# Designing a minibinder against a PadR domain protein

The target is the transcription regulator PadR N-terminal domain-containing protein from Companilactobacillus.

Target sequence: MARRNTLQYMILGLLTRKEMTGYDIKQTFDKEKAEFWSAPFSQIYPELNRMLTSSLIELAPKENENSRKKAYQISDIGQKYFRHWLYLPLSSETVILNNDDLILRLHFLGEKQKDQINQLLEIRIRTLKMEVSQLELELAEVINYPEQLGRKLIIEKELANKKVDIKLWNKENRQQ

Starting binder: SSKKREIRALLKEIRKRIPDHEDDPEVQELLQEVAKLLGRYASTSDPEDKQDLLQMLAWVLSDILYVMEQ

The two are predicted to dock like this:
Amino acid sequence: MARRNTLQYMILGLLTRKEMTGYDIKQTFDKEKAEFWSAPFSQIYPELNRMLTSSLIELAPKENENSRKKAYQISDIGQKYFRHWLYLPLSSETVILNNDDLILRLHFLGEKQKDQINQLLEIRIRTLKMEVSQLELELAEVINYPEQLGRKLIIEKELANKKVDIKLWNKENRQQ
Amino acid sequence: SSKKREIRALLKEIRKRIPDHEDDPEVQELLQEVAKLLGRYASTSDPEDKQDLLQMLAWVLSDILYVMEQ
């Protein structure tokens, strides 16, 4: 996933909650400590400028004439763009959902979007099962080559992690 | 330009408050961003790049005052 697109979706998602300044956005990234939310001011301000230029966001109305606060709000275009991304179509067996893409979307989904969460988890589990199957084939081949012990260990680590994730997401999906 | 006038007004207000915030790490991080933007402004000759940099500078300075007034 391109880092610029990630930051753009994250800013849009925050602005669906309320209007925010660039400082508010940075503070929210730091406070919420999501794995993929590490963005310095040197990335945030240029992205805000580009999003204003493409009309994904707009300046919020000032509370009074004396306010120095420059807050942004999501535009109608930005809202539609964000919702289209957030609610990934689920009908195709060819749709692949990696961990980063799942976590980004989960960050902005709550109790009112349980159906959307369950649909994303189903795609992620299907993706994980495909990856596990491929890794098991690779492991069966690598085991014949002792000079590739390092690669074998990497594959075993990846298998263990993916199987834990499958168990977790199956449990969460069944509880809904 | 009106953007440069806005920036000068923001800087005037920030200078008044700096002695109370010299040890504030949030203000210092934002001031470092101001320094970076000023450096980029001085080093570019592209009018669109200059205009973008002035806009970002105004936003960072506005955020500094917002932090100082909390």

Every structure and outcome here is a model's prediction, not an experimental measurement.

## Round 1: L37W

Problem: Would you expect L37W, in helix 2, to help this binder engage the target?

Solution: No, it is predicted to hinder engagement severely. The binder's Leu37 has no steady target contact, and with tryptophan there the complex cannot be modelled reliably. No lost contact explains this, though the large ring may lack room.

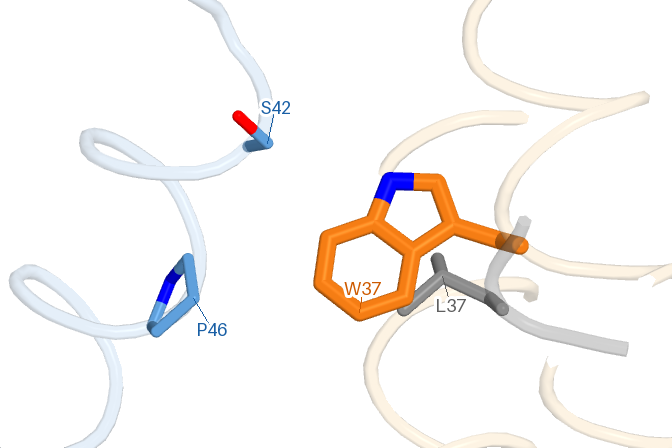
L37W near target Ser42 and Pro46, with the old side chain gray, the new one orange and target residues blue. Here and below, any dashes link polar atoms that lie close in one sampled model; the text follows the consensus of the predictions, so the two can differ.

## Round 2: V60L

Problem: Is V60L, in helix 3, likely to strengthen binding?

Solution: No, predicted binding weakens greatly. The binder's Val60 rests against target Tyr45, whereas the leucine variant finds no convincing placement. Both residues are hydrophobic, so the extra length probably spoils a close fit.

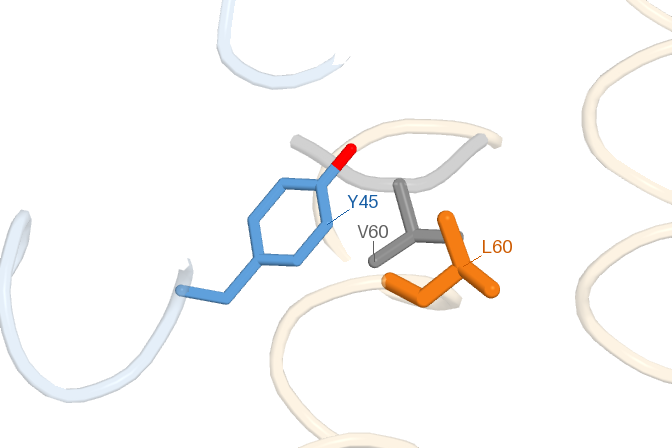
V60L beside target Tyr45.

## Round 3: E69D

Problem: How should E69D, at the end of helix 3, rank against the working design, still the starting sequence?

Solution: About level in predicted binding, so the swap is not kept. The binder's Glu69 forms a salt bridge with target Arg68 that the shorter aspartate loses. That bridge apparently contributes little.

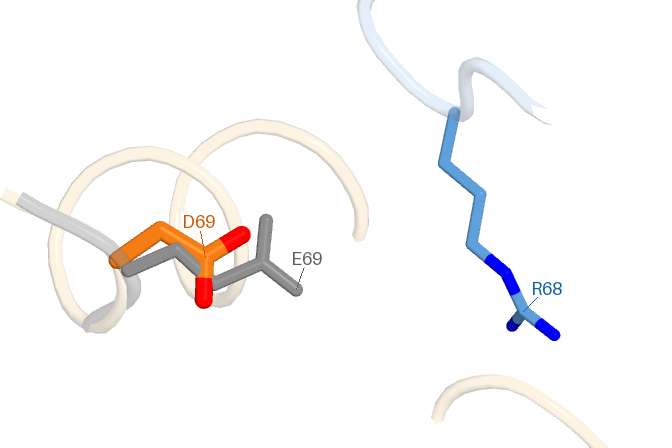
E69D beside target Arg68.

## Round 4: V67F

Problem: Does V67F, in helix 3, leave binding unchanged?

Solution: No, computed binding drops sharply. The binder's Val67 sits against target Tyr23, and phenylalanine leaves no dependable bound arrangement. Aromatic rings can stack, but this spot may be too tight for another.

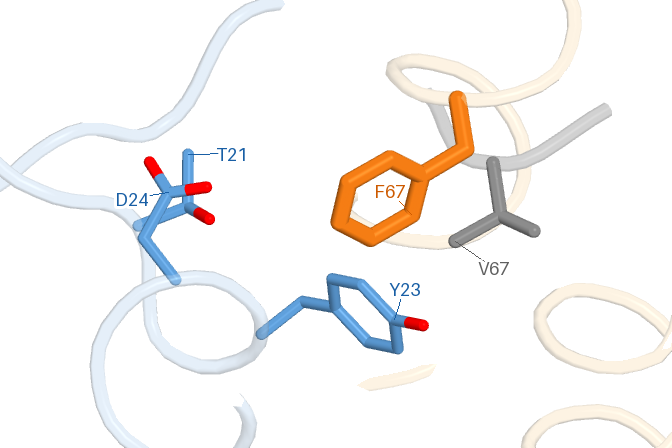
V67F with target Thr21, Tyr23 and Asp24.

## Round 5: V67M

Problem: Assuming the V67M variant were built, would it beat the working design?

Solution: Probably not; it is predicted to fall far short. Methionine is more flexible than phenylalanine, yet the binder's placement is again uncertain. Together, the two swaps suggest that target Tyr23 needs a compact neighbour here.

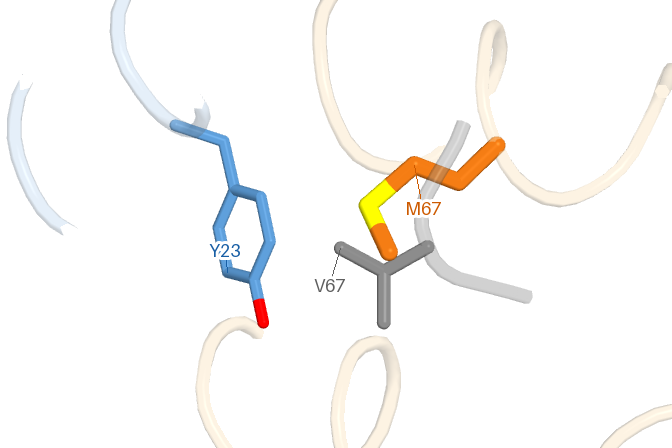
V67M beside target Tyr23.

## Round 6: A58E

Problem: Would you expect A58E, in helix 3, to help the binder engage?

Solution: Yes, it is predicted to help, and it joins the working design. The binder's Ala58 has no lasting target contact, while glutamate reaches target Lys70 to form a salt bridge. Binder Asp63 also gains a hydrogen bond to the backbone of target Gly22, and binder Lys3 no longer sits near the like-charged Lys70. Better charge pairing plausibly explains the gain.

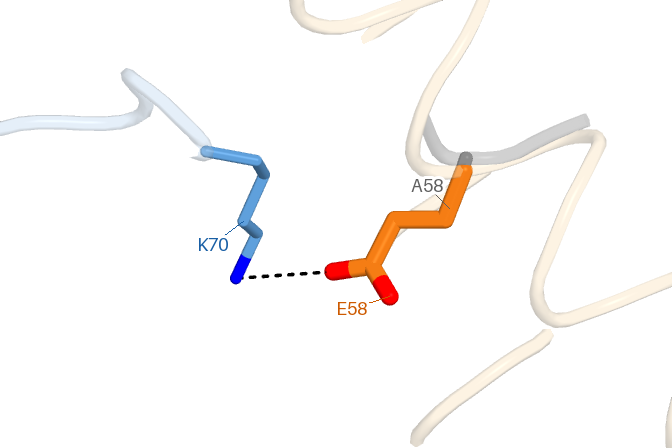
A58E beside target Lys70.

## Round 7: Y66D

Problem: Is Y66D, in helix 3, likely to strengthen binding?

Solution: No, modelled binding weakens. Both tyrosine and aspartate touch target Lys69, but the acid forms no salt bridge, and binder Arg17 now lies near the similarly charged target Arg68. The ring probably offers the lysine's hydrocarbon stem a better surface.

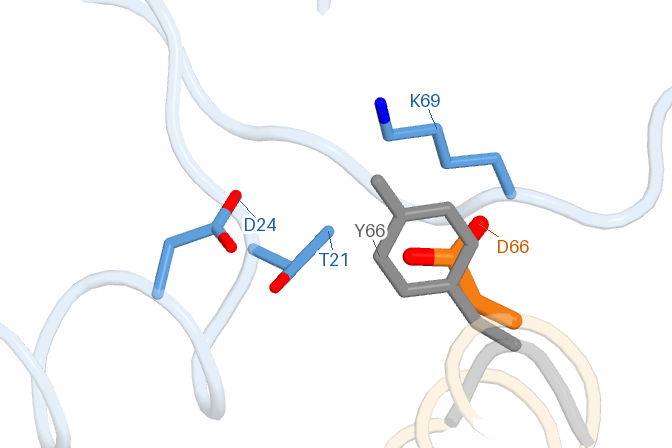
Y66D with target Thr21, Asp24 and Lys69.

## Round 8: S62Y

Problem: How should S62Y, in helix 3, rank against the working design?

Solution: Roughly level in predicted binding, so serine stays. The binder's Ser62 hydrogen-bonds to the backbone of target Arg68 and touches target Lys70. Tyrosine gives up that bond and leans on both residues. Binder Glu13 gains a salt bridge to Arg68 while binder Glu58 loses its bridge to Lys70, so the changes may cancel.

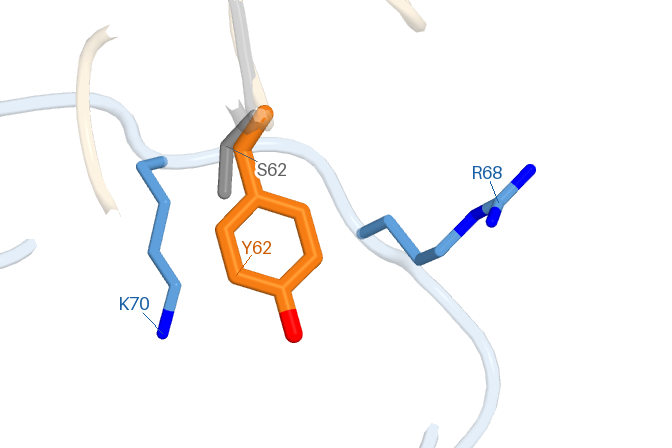
S62Y with target Arg68 and Lys70.

## Round 9: M56Y

Problem: Does M56Y, in helix 3, leave binding unchanged?

Solution: No, predicted binding falls steeply. Tyrosine keeps methionine's contacts with target Tyr45, Pro46 and Asn49, but binder Leu30, Trp59 and Asp63 lose their links to target Tyr45, Tyr72 and Gly22, respectively. Binder Glu26 gains a hydrogen bond to target Gln27, while binder Glu29 approaches the like-charged target Asp30. The rigid ring may push the interface out of register.

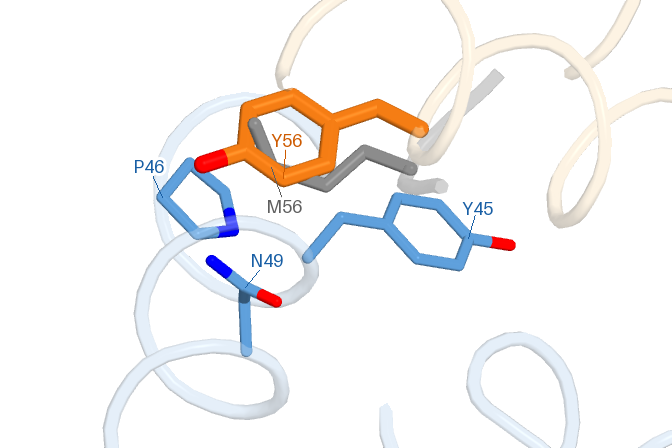
M56Y with target Tyr45, Pro46 and Asn49.

## Round 10: L30M

Problem: If a variant with L30M in helix 2 were built, would it beat the working design?

Solution: Probably not; it is expected to fall short. The binder's Leu30 touches target Tyr23, Phe41 and Tyr45, and methionine keeps only the first two. Binder Glu33 also loses a hydrogen bond to the backbone of target Ser42, and binder Glu26 nears another acid, target Asp30. Any of these may contribute.

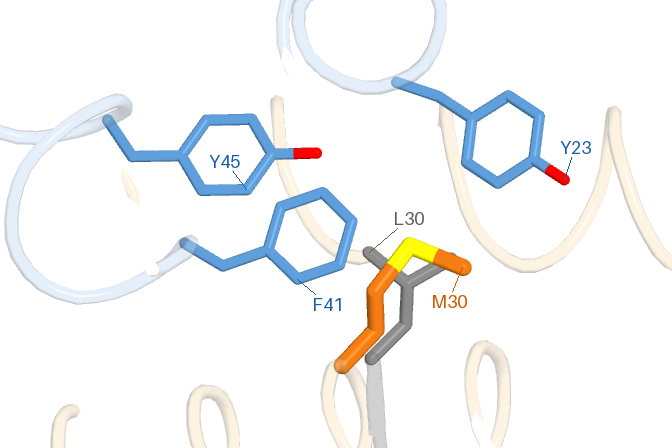
L30M with target Tyr23, Phe41 and Tyr45.

## Round 11: D63A

Problem: Would you expect D63A, in helix 3, to help engagement?

Solution: No, it is predicted to hinder it badly. The binder's Asp63 hydrogen-bonds to target Tyr45 and the backbone of target Gly22 and Tyr23, while nestling against both tyrosines. Alanine's side chain can make none of those bonds, and no reliable complex emerges. This network probably anchors the binder.

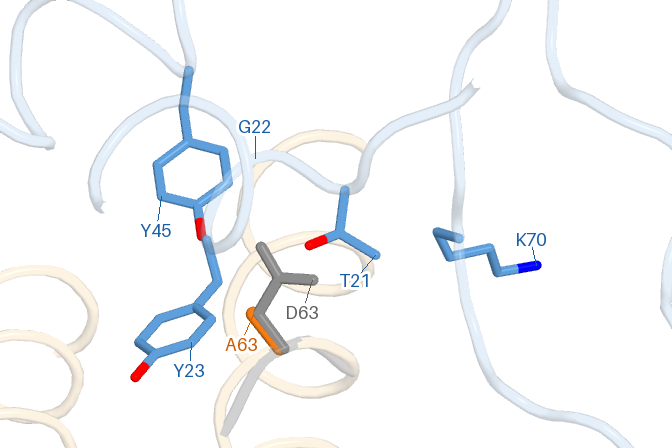
D63A laid onto the earlier design's pose, with target Gly22, Tyr23 and Tyr45.

## Round 12: Y66R

Problem: Is Y66R, in helix 3, likely to strengthen binding?

Solution: No, computed binding is far weaker. The binder's Tyr66 lies against target Lys69, whereas the arginine variant has no trustworthy placement. Repulsion from the lysine may contribute, but since aspartate also fares worse than tyrosine, the ring itself seems to matter.

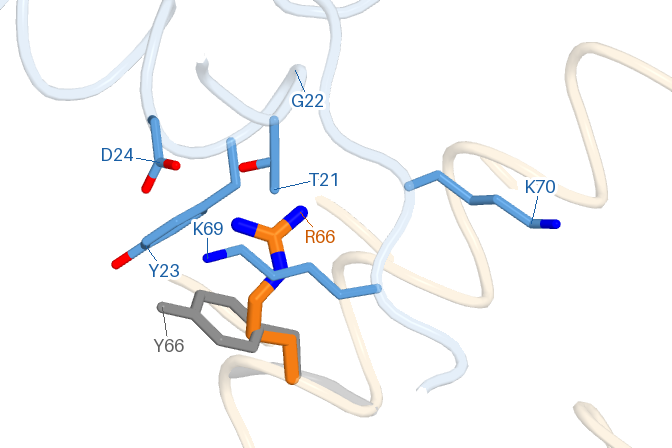
Y66R laid onto the earlier design's pose, with target Asp24, Lys69 and Lys70.

## Round 13: S62D

Problem: Where should S62D, in helix 3, rank against the working design?

Solution: Far below it in predicted binding. The binder's Ser62 meets target Arg68 and Lys70, so an acid looks attractive, yet the variant docks unconvincingly. Serine and tyrosine are both neutral, and a charge may be poorly tolerated so close to the target's backbone.

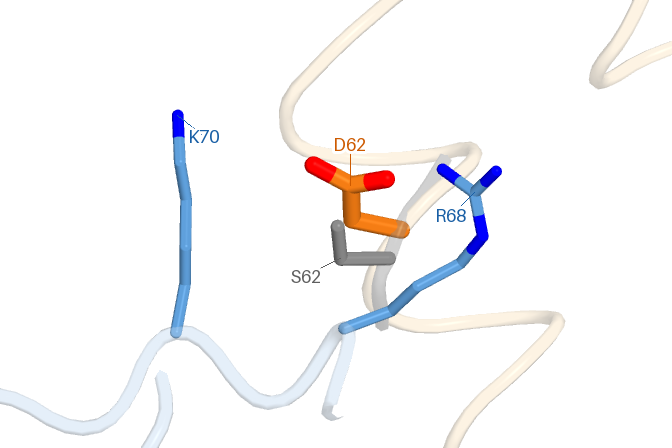
S62D with target Arg68 and Lys70.

## Round 14: W59M

Problem: Does W59M, in helix 3, leave binding unchanged?

Solution: No, predicted binding rises, and the swap joins A58E in the working design. The binder's Trp59 touches target Tyr45, Asn49, Leu52, Lys70 and Tyr72. Methionine keeps the first two and adds target Leu48. Binder Glu29 loses a salt bridge to target Lys26, and binder Glu33 its hydrogen bond to target Ser42. The flexible chain may fit the target helix well enough to outweigh these losses.

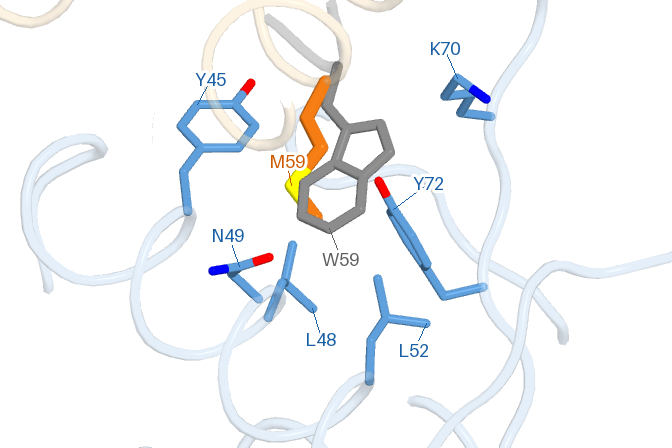
W59M with target Tyr45, Leu48, Asn49, Leu52, Lys70 and Tyr72.

## Round 15: E33V

Problem: Assuming a variant with E33V in helix 2 were built, would it beat the working design?

Solution: Probably not; they are predicted to be about even, and glutamate stays. Both side chains rest on target Phe41 and Ser42, suggesting that the charge is dispensable. Among other shifts, binder Met59 picks up target Leu52, while binder Asp52 loses its hydrogen bond to target Asn49.

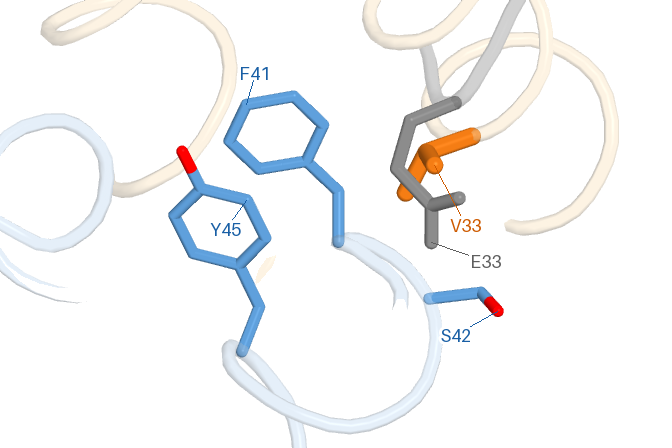
E33V with target Phe41, Ser42 and Tyr45.

## Round 16: L30M

Problem: With W59M now present, would you expect L30M to help the binder engage?

Solution: No, modelled engagement seems unaffected, and leucine stays. Methionine keeps target Phe41 and trades target Tyr45 for Tyr23. The bond from binder Glu33 to target Ser42 is already absent, which may explain why this swap costs less than in round 10, though the contacts do not settle it.

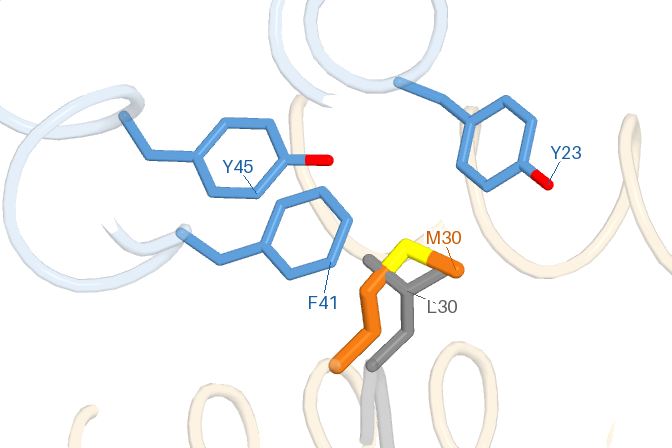
L30M with target Tyr23, Phe41 and Tyr45.

## The resulting design

The best design carries A58E and W59M. It ranks far above the start in predicted binding, and its interface is modelled with confidence.

Final binder: SSKKREIRALLKEIRKRIPDHEDDPEVQELLQEVAKLLGRYASTSDPEDKQDLLQMLEMVLSDILYVMEQ

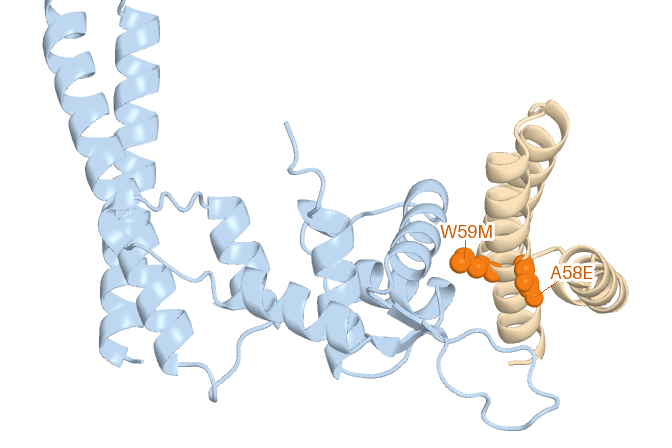
The whole final complex, with the target pale blue, the binder pale orange and the A58E and W59M side chains as orange spheres.

## What this target wants

The predictions favor an interface carried by binder helix 3, with Asp63 hydrogen-bonding to target Gly22, Tyr23 and Tyr45. Around it, they prefer compact valines at binder positions 60 and 67 against the target's tyrosines, and flexible methionines at 56 and 59 along target Tyr45 and Asn49. On binder helix 2, leucine at 30 matches or beats methionine.

Facing the target's basic loop, Arg68 to Lys70, they favor glutamate at binder position 58, a neutral residue at 62 and tyrosine at 66. Binder positions 33 and 69 tolerate the swaps tried.

They argue against enlarging binder residues 37, 56, 60 or 67, replacing Asp63 with alanine, or placing an acid at 62 or either charge at 66.